# Shaping an antibody against a DUF1579 protein

The starting design is an antibody Fv, with a heavy chain (HC) and a light chain (LC), set against a DUF1579 domain-containing protein from the Terrabacteria group. The structures and binding effects here come from prediction, so they are presumably sensible estimates, but none has been measured.

Target: MTDLQSLDRLVGTWQISGGAEGTVTYEWMEGGYFLIQRVQLMQHGQEVKGIEIIGHLKPFGEEPSHDIKSRYYDTMGNTFDYVYEMEGDTLIIWAGEKGSNTYFKGAFSSDGNTNTGAWTYPGGGGYESSMRRIAAVGGMTNG

Starting design: VH: EVQLQESGPSLVKPSQTLSLTCSVTGVTDEYYLLNWIRKFPGNKFEYMGYIGFFEPPAYNPSLKSRISFTRDTSKNQFYLKLNSVTTEDTATYYCAINLDEIWGAGTTVTVSS VL: DVVMTQSPVSLPVSLGDQASISCRSSQSLLNSFGDNLLHWFLQKPGQSPKLLIYKASDRASGVPDRFSGSGSGTDFTFKISRVEAEDLGVYFCFQIFQFPYTFGGGTKLEIK

Folding the sequences together gives this model.
């Protein structure tokens, strides 16, 4: 749980810009063991919509995983696995497993309200990706 | 040693579907992108898109309504389908791992009545 | 889409000549890590494309030092210090900064 606290800076609603555009929302699941990401983006001319569950994987009765792992579930029925880590103010998301040649790296601003970085593909391609914290998601009825 | 080989028909009639296979051998990294690129007469390349392991396939918007990528991981084969071809689809078709290192030799497809 | 403008279209040379090829992009290719996401590759007749220069200025493994690249942002140059017969073919710049990735129109290096 305390190593997951480094991801608390993600909580909130973000406007995504660059090679993908749209919104991403992060919130803690009850219990504080998993961060839930909700995505609605346009990336490479294609809609990207789904949810991602981020945390230490713990099969019942076993030790939790060393890495912070995630699975993304899209609206087309696909699943994709990632590993999250934070190095100082830099968020790193490895596709599949830590050290992958496909990864995101992005740095938080000093006020924590922007993160600027890029996805890198194997071979050096990729796309720029930035996010800016915005007001609460629309439809927040009690507030 | 990584090797890529494109295969498929050399001649396709207009309005038909072009189907190509990329066979991959010698890969040690489990996680890579398989890219499709074509080269038109006159030395003009067009990036068609990619299929990988970490997101759905991405397609060049100019081809989106007509193109699809699939794979068979057990055979290390990758498939391209391009629907409703015209003579403008006449090109040499390449597959490439990671864009900057390994390209196949290409397969030339002519679309003609 | 990022438009890549490559010049010249044809570059006739004698063996031993210096060759220079220009590539200009419609927007900056400099990413947030300080890398220029532009590659140079050569395609010889009947052969697979071969990477020569990546990230604008870095030679790929096994590429002779007579090949070099320079530039940043929107303006890039590829040079061959002394052209050899094995260098003949069509050279392309290729941006991998923004999807869909796009290519220059090619420069045919040929004997005068």
């Amino acid at each position: 749980m305390t190593d997951l606290q480094s991801l608390d800076r993600l909580v909130g609603t973000w406007q995504i810009s660059g090679g993908a555009e749209g919104t991403v929302t992060y919130e803690w699941m009850e219990g504080g063991y998993f961060l839930i990401q909700r995505v609605q983006l346009m990336q490479h001319g294609q809609e990207v919509k789904g949810i991602e569950i981020i945390g230490h994987l713990k099969p019942f009765g076993e030790e939790p995983s060393h890495d912070i792992k995630s699975r993304y579930y899209d609206t087309m029925g696909n699943t994709f696995d990632y590993v999250y880590e934070m190095e100082g103010d830099t968020l790193i998301i490895w596709a599949g497993e830590k050290g992958s040649n496909t990864y995101f790296k992005g740095a938080f601003s000093s006020d924590g309200n922007t993160n600027t970085g890029a996805w890198t593909y194997p071979g050096g391609g990729g796309y720029e990706s930035s996010m800016r914290r915005i007001a609460a998601v629309g439809g927040m009825t009690n507030g | 040693e990584v090797q890529l080989q494109e295969s498929g028909p050399s001649l396709v009639k207009p309005s038909q579907t072009l189907s190509l296979t990329c066979s991959v051998t010698g890969v040690t990294d489990e996680y890579y992108l398989l890219n499709w690129i074509r080269k038109f007469p006159g030395n003009k390349f067009e990036y068609m898109g990619y299929i990988g392991f970490f997101e759905p396939p991405a397609y060049n918007p100019s081809l989106k309504s007509r193109i699809s990528f699939t794979r068979d991981t057990s055979k290390n084969q990758f498939y391209l389908k391009l629907n409703s071809v015209t003579t403008e689809d006449t090109a040499t078709y390449y597959c490439a791992i990671n864009l900057d290192e390994i390209w196949g030799a290409g397969t030339t497809v002519t679309v003609s009545s | 889409d990022v438009v890549m403008t490559q010049s010249p279209v044809s570059l006739p040379v004698s063996l031993g000549d210096q060759a220079s090829i220009s590539c200009r992009s419609s927007q900056s290719l400099l990413n947030s890590f300080g890398d220029n996401l532009l590659h140079w590759f050569l395609q010889k007749p009947g052969q697979s494309p071969k990477l020569l220069i990546y990230k604008a200025s870095d030679r790929a493994s096994g590429v002779p030092d007579r090949f070099s690249g320079s530039g940043s942002g929107t303006d890039f140059t590829f040079k061959i210090s002394r052209v050899e017969a094995e260098d003949l073919g069509v050279y392309f710049c290729f941006q991998i900064f923004q999807f869909p990735y796009t290519f220059g129109g090619g420069t045919k290096l040929e004997i005068k």

Numbering runs sequentially along each chain. Binder residues carry HC or LC, and unlabelled residues are the target's. HC Tyr50 rests on His44 and Tyr121, while HC Phe54 and HC Pro56 cover the patch around Phe80 and Ala95. Both third CDRs meet the glycine-rich loop from Tyr121 to Gly126, and LC Ser32 hydrogen-bonds to Glu128. Each round alters the best design so far, the parent.

## Round 1: HC Leu33Glu, LC Asn31Trp, LC His39Tyr

HC Leu33 lies against Tyr121 and Pro122, while LC Asn31 grazes Glu128 and LC His39 grazes Gly123. Is there room for a charge and larger rings?

Predicted binding is far weaker, and no reliable complex emerges. Burying a carboxylate against nonpolar rings could be costly, as could the added bulk.

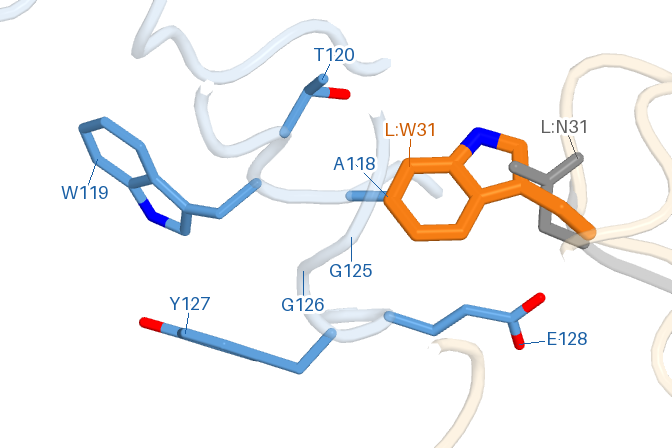
LC Asn31Trp near Ala118, Thr120 and Glu128, with the old side chain gray, the new one orange and the target blue. Here and below, any dashes link polar atoms that lie close in one sampled model; the text counts only contacts that most of the models share.

## Round 2: HC Tyr31Leu, HC Ala58Gly, LC Ile96Pro

HC Tyr31 brushes Glu97 and Pro122, HC Ala58 touches His44, and LC Ile96 leans on Gly124 and Gly125. What do smaller side chains do here?

They are predicted to boost binding greatly, and this becomes the parent. LC Pro96 sits on Gly125 and forms a backbone hydrogen bond with Gly126. HC Leu31 lightly meets Ala95, and HC Gly58 eases off His44, whose backbone now pairs with that of HC Tyr59. HC Glu55 also hydrogen-bonds to Tyr121. Less bulk may let the main chains approach, though no single substitution can take the credit.

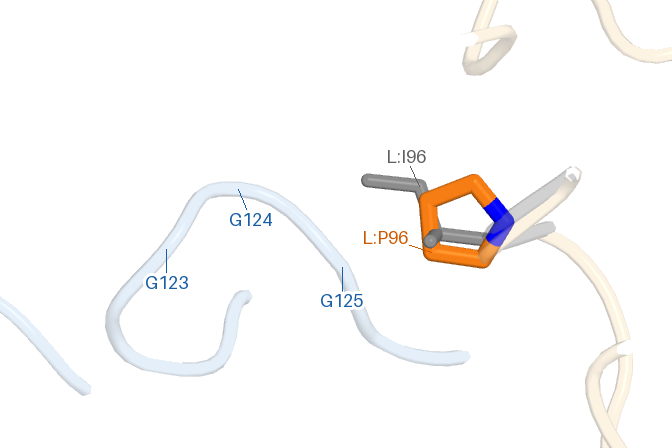
LC Ile96Pro beside Gly123, Gly124 and Gly125.

## Round 3: HC Gly58Asn, HC Tyr59Ala, LC Phe99Val

HC Gly58 skims His44, LC Phe99 rests on it, and HC Tyr59 bonds to its backbone while touching Gln46. Can this cluster be rebuilt?

The variant is predicted to bind much worse. HC Asn58 and LC Val99 both touch His44, but HC Ala59 disengages and HC Tyr50 loses its hydrogen bond to the histidine. Those lost bonds probably outweigh the new packing.

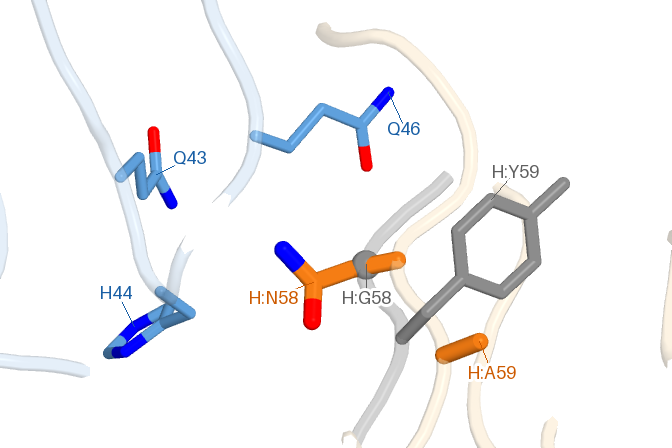
HC Tyr59Ala and HC Gly58Asn near Gln43, His44 and Gln46.

## Round 4: HC Phe53Leu, HC Pro56Gln, LC Tyr101His

HC Phe53 grazes Phe80, HC Pro56 presses on it, and LC Tyr101 hydrogen-bonds to the Gly126 backbone. Can these rings be replaced?

The set is predicted to be very harmful. HC Gln56 reaches Val48, Asp74 and Phe80, but HC Pro57 loses a backbone bond to Gln46. LC His101, perhaps too short, no longer bonds to Gly126.

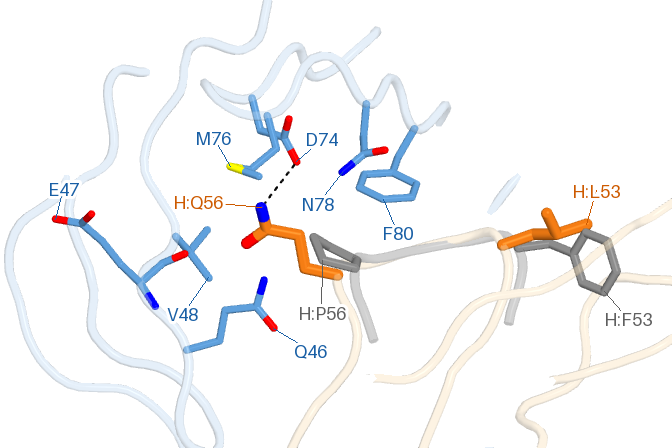
HC Pro56Gln and HC Phe53Leu near Val48, Asp74 and Phe80.

## Round 5: HC Tyr59Gly, LC Ser32Asp

HC Tyr59 contacts His44 and Gln46, and LC Ser32 hydrogen-bonds to Glu128 through both backbone and side chain. How do glycine and aspartate compare?

Together they are predicted to diminish binding sharply. HC Gly59 keeps the backbone bond to His44 but leaves Gln46. LC Asp32 gives up the serine's bonds and puts a negative charge beside Glu128, so repulsion is a likely contributor.

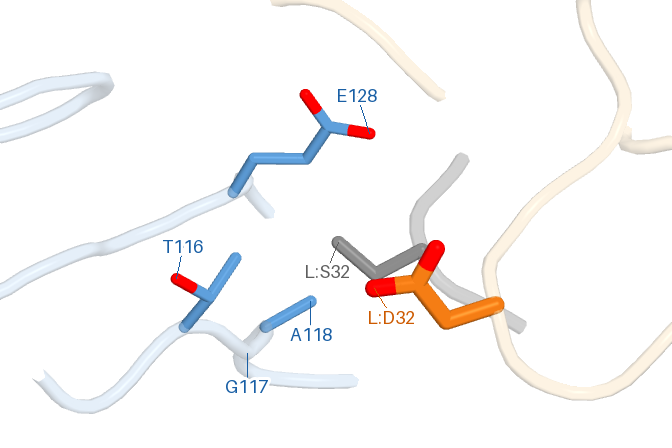
LC Ser32Asp beside Gly117 and Glu128.

## Round 6: HC Pro56Tyr, LC Phe99Gln, LC Tyr101Thr

These positions meet Phe80, His44 and the Gly126 backbone, respectively. What if they all change at once?

The design is predicted to bind far more weakly, with no dependable pose. Threonine probably cannot span the tyrosine's distance to Gly126, but without a structure the cause stays open.

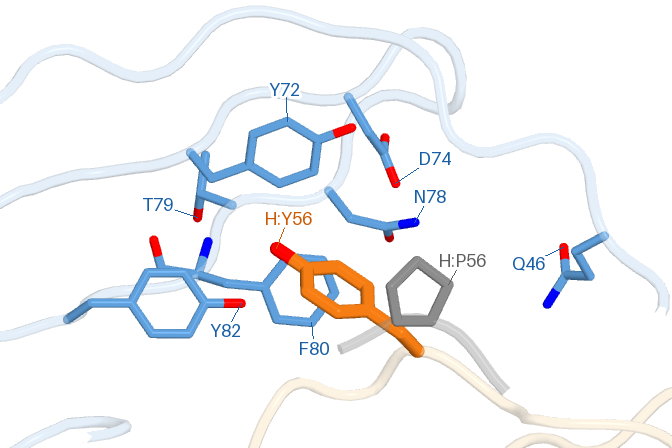
HC Pro56Tyr, laid onto the parent's pose, near Tyr72, Asp74 and Phe80.

## Round 7: HC Gly52Ile, LC Phe33Asn, LC Phe97His

HC Gly52 has no stable contact, LC Phe33 lies on Lys105 and Ala118, and LC Phe97 lies on Glu128. What happens when the heavy chain gains a nonpolar group and the light chain turns more polar?

Predicted binding is stronger, giving a new parent. HC Ile52 rests on Tyr121, while LC Asn33 keeps Lys105 and LC His97 keeps Glu128. HC Leu31 settles on Ala95, and HC Phe54 replaces HC Pro56 on Phe80. Better nonpolar packing, with polar groups facing charges, plausibly repays the loss of backbone bonds to Tyr82 and His44.

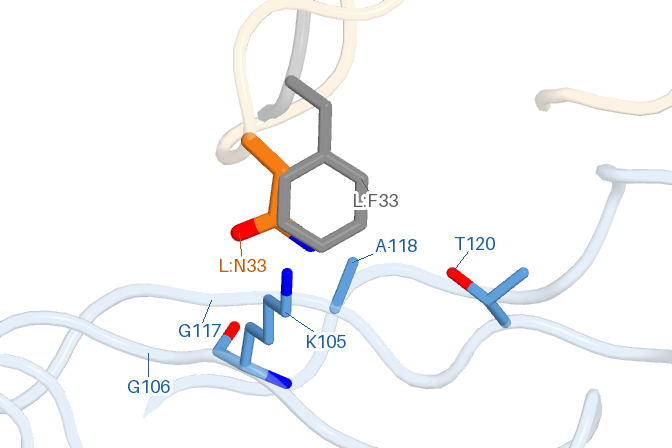
LC Phe33Asn near Lys105 and Ala118.

## Round 8: HC Ile52Val, LC Ser32Gln, LC Phe99His

HC Ile52 touches Tyr121, LC Ser32 bonds to Glu128, and LC Phe99 now only brushes His44. Do broadly similar side chains serve?

Predicted binding falls steeply. HC Val52 no longer reaches Tyr121, and LC Gln32 trades the Glu128 bonds for one to the Gly117 backbone. LC His99 sits closer on His44, apparently without compensating. Side-chain length seems to matter here.

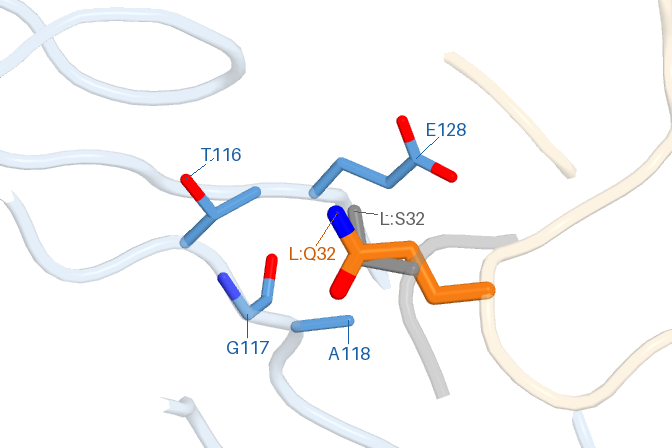
LC Ser32Gln near Thr116, Gly117 and Glu128.

## Round 9: LC Leu37Val, LC Asp58Asn

LC Leu37 skims Gly124 and Gly125, and LC Asp58 has no lasting contact. Do such peripheral positions count?

The pair is predicted to be harmless but no help, so the parent stays. The substituted positions keep their marginal roles. LC Lys55 gains contact with Gly124 and HC Leu99 loses a backbone bond to Pro122, changes that may cancel.

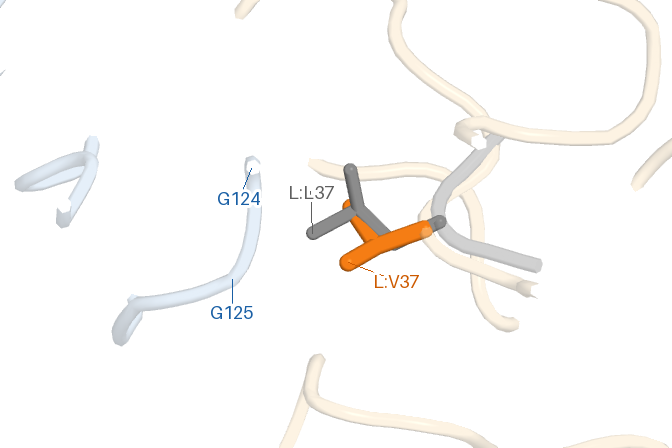
LC Leu37Val beside Gly124 and Gly125.

## Round 10: HC Leu99Arg, LC Lys55Leu, LC Tyr101Asn

HC Leu99 bonds to the Pro122 backbone and covers Gly123 and Gly125. LC Lys55 grazes Gly124, and LC Tyr101 bonds to Gly126. Will this loop accept different partners?

The variant is predicted to bind much more weakly. HC Arg99 only rests on Pro122, and both new LC residues lose contact. With few side chains to offer, this loop probably depends on hydrogen bonds to its backbone.

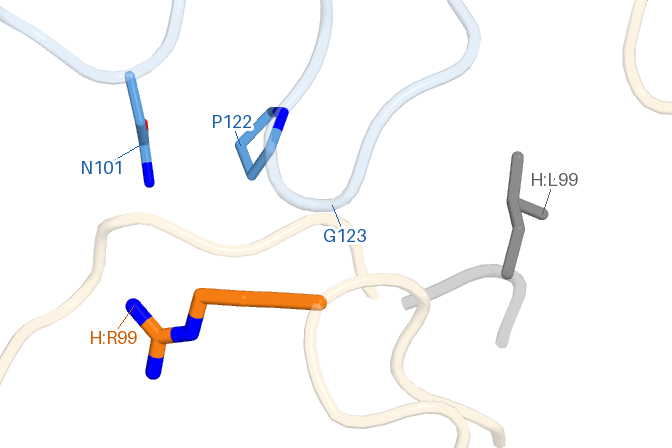
HC Leu99Arg near Asn101, Pro122 and Gly123, with the old binder laid onto the new pose.

## Round 11: LC Asn33Phe, LC Leu37Val, LC His97Arg

LC Asn33 touches Lys105, LC Leu37 skims the glycine loop, and LC His97 meets Glu128. What does a positive charge do opposite that glutamate?

The combination is predicted to be strongly harmful. Yet LC Arg97 forms a salt bridge with Glu128, LC Phe33 regains Ala118, and LC Val37 still skims the loop. HC Leu31 leaves Ala95 and HC Glu55 leaves Gln43, but the contacts do not clearly explain so large a drop.

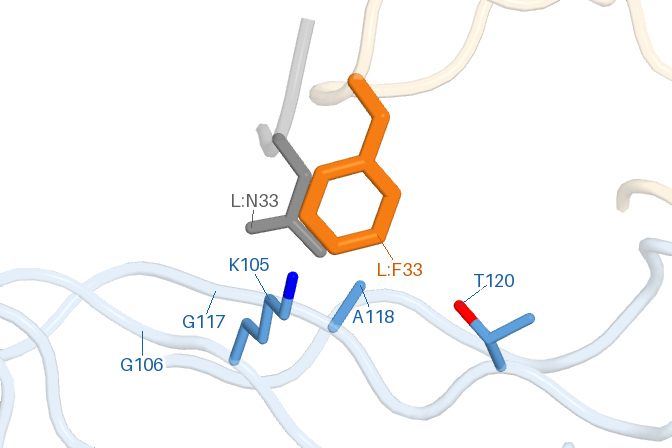
LC Asn33Phe near Lys105 and Ala118.

## Round 12: HC Leu31Tyr, LC Ser32Thr

HC Leu31 rests on Ala95, and LC Ser32 nestles against Thr116 and Gly117 while bonding to Glu128. Do a restored tyrosine and an extra methyl fit?

Predicted binding is much weaker. HC Tyr31 moves to Gly96, LC Thr32 loses the Glu128 bonds, and LC Pro96 loses its bond to Gly126. Branching may keep threonine out of the serine's niche, although the tyrosine could share the blame.

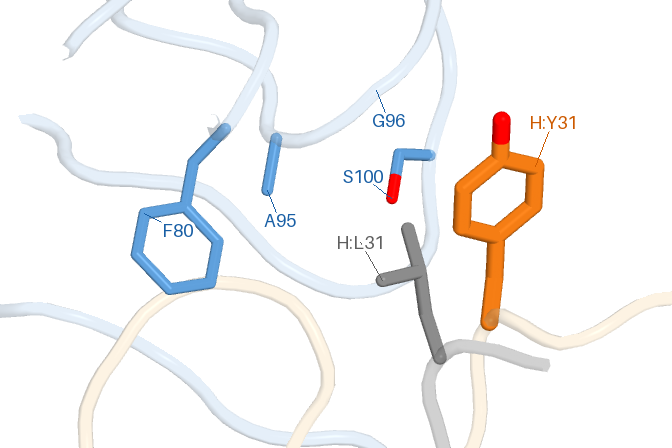
HC Leu31Tyr near Phe80, Ala95 and Gly96.

## Round 13: HC Glu30Lys, LC Leu37Val

HC Glu30 makes no steady contact, and LC Leu37 only brushes Gly124 and Gly125. Can a charge reversal matter from a distance?

This design is predicted to bind better and becomes the parent. Neither substitution adds a contact, and HC Glu55 loses packing on Gln43, so contacts do not explain the gain. Round 9's flat result with LC Val37 hints at the lysine, perhaps acting through long-range attraction to acidic target residues.

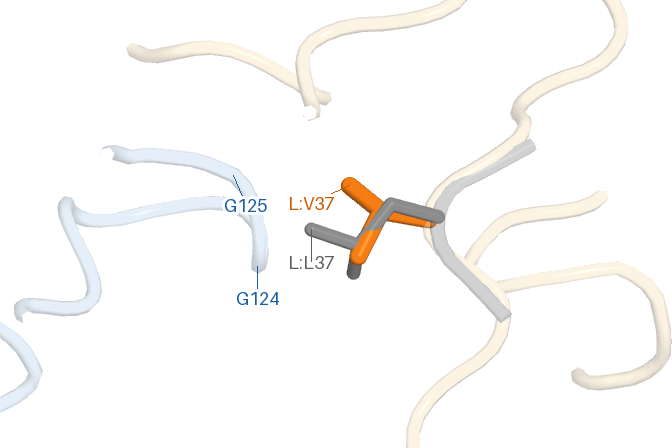
LC Leu37Val next to Gly124 and Gly125.

## Round 14: HC Tyr32Ile, HC Asn98Thr, HC Asp100Gly

HC Tyr32 grazes Pro122, HC Asn98 rests on it, and HC Asp100 meets Gly123. Can they be trimmed?

Doing so is predicted to diminish binding greatly. HC Thr98 stays on Pro122, but HC Ile32 and HC Gly100 lose contact. HC Leu31 and HC Phe53 also leave Phe80, suggesting that the trimmed residues help position neighboring loops.

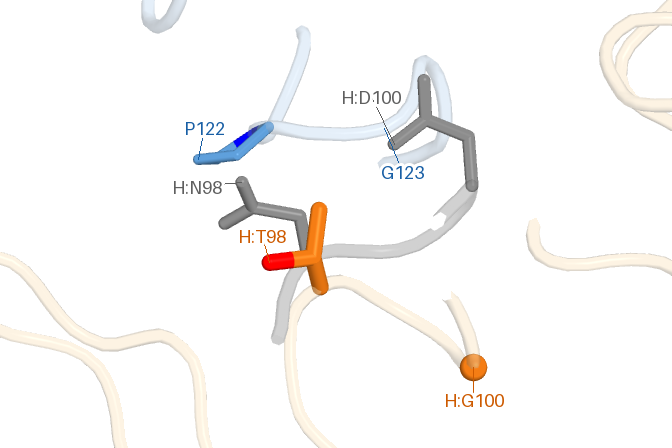
HC Asn98Thr and HC Asp100Gly beside Pro122 and Gly123.

## Round 15: HC Phe54Met, HC Gly58Asp, LC His97Tyr

HC Phe54 lies on Phe80, HC Gly58 skims His44, and LC His97 touches Glu128. How do a flexible chain and new hydrogen-bonding groups fare?

The variant is predicted to bind far worse. HC Asp58 bonds to His44 and LC Tyr97 to Glu128, while HC Met54 touches Asn78 and Phe80. However, LC Phe99 leaves His44. Lost aromatic packing and the cost of stripping water from polar groups may outweigh the new bonds.

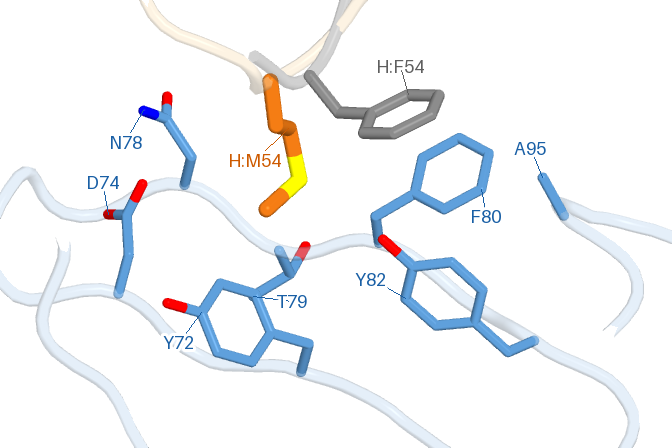
HC Phe54Met near Asn78, Phe80 and Tyr82.

## The design carried forward

The best design comes from round 13 and is predicted to bind far more tightly than the start, with a confidently modelled interface. It carries HC Glu30Lys, Tyr31Leu, Gly52Ile and Ala58Gly, plus LC Phe33Asn, Leu37Val, Ile96Pro and Phe97His.

Final design: VH: EVQLQESGPSLVKPSQTLSLTCSVTGVTDKLYLLNWIRKFPGNKFEYMGYIIFFEPPGYNPSLKSRISFTRDTSKNQFYLKLNSVTTEDTATYYCAINLDEIWGAGTTVTVSS VL: DVVMTQSPVSLPVSLGDQASISCRSSQSLLNSNGDNVLHWFLQKPGQSPKLLIYKASDRASGVPDRFSGSGSGTDFTFKISRVEAEDLGVYFCFQPHQFPYTFGGGTKLEIK

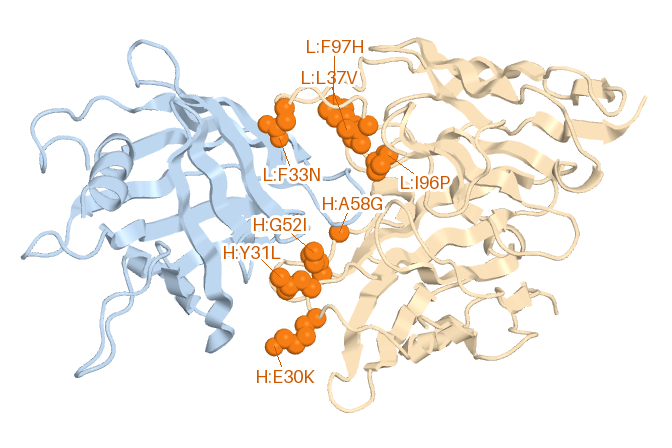
The whole final complex, with the target pale blue, the binder pale orange and side chains that differ from the start as orange spheres.

## What this target wants

Because substitutions came in groups, each preference is an inference. The predictions favor nonpolar cover for Tyr121 from HC Leu33 and HC Ile52, with hydrogen bonds from HC Tyr50 and HC Glu55. Phe80 suits HC Leu31 and the rings of HC Phe53 and HC Phe54, beside a rigid HC Pro56. His44 suits HC Tyr50 and LC Phe99, with glycine at HC 58.

Along the glycine-rich loop, they favor hydrogen bonds to the target backbone from HC Leu99, LC Pro96 and the long LC Tyr101. Glu128 suits a small, unbranched, neutral LC Ser32, with histidine at LC 97, and Lys105 accepts LC Asn33.

They disfavor an acid beside Glu128, a shorter side chain at LC 101, trimming around Pro122 and Gly123, and new polar contacts that come at the expense of existing packing.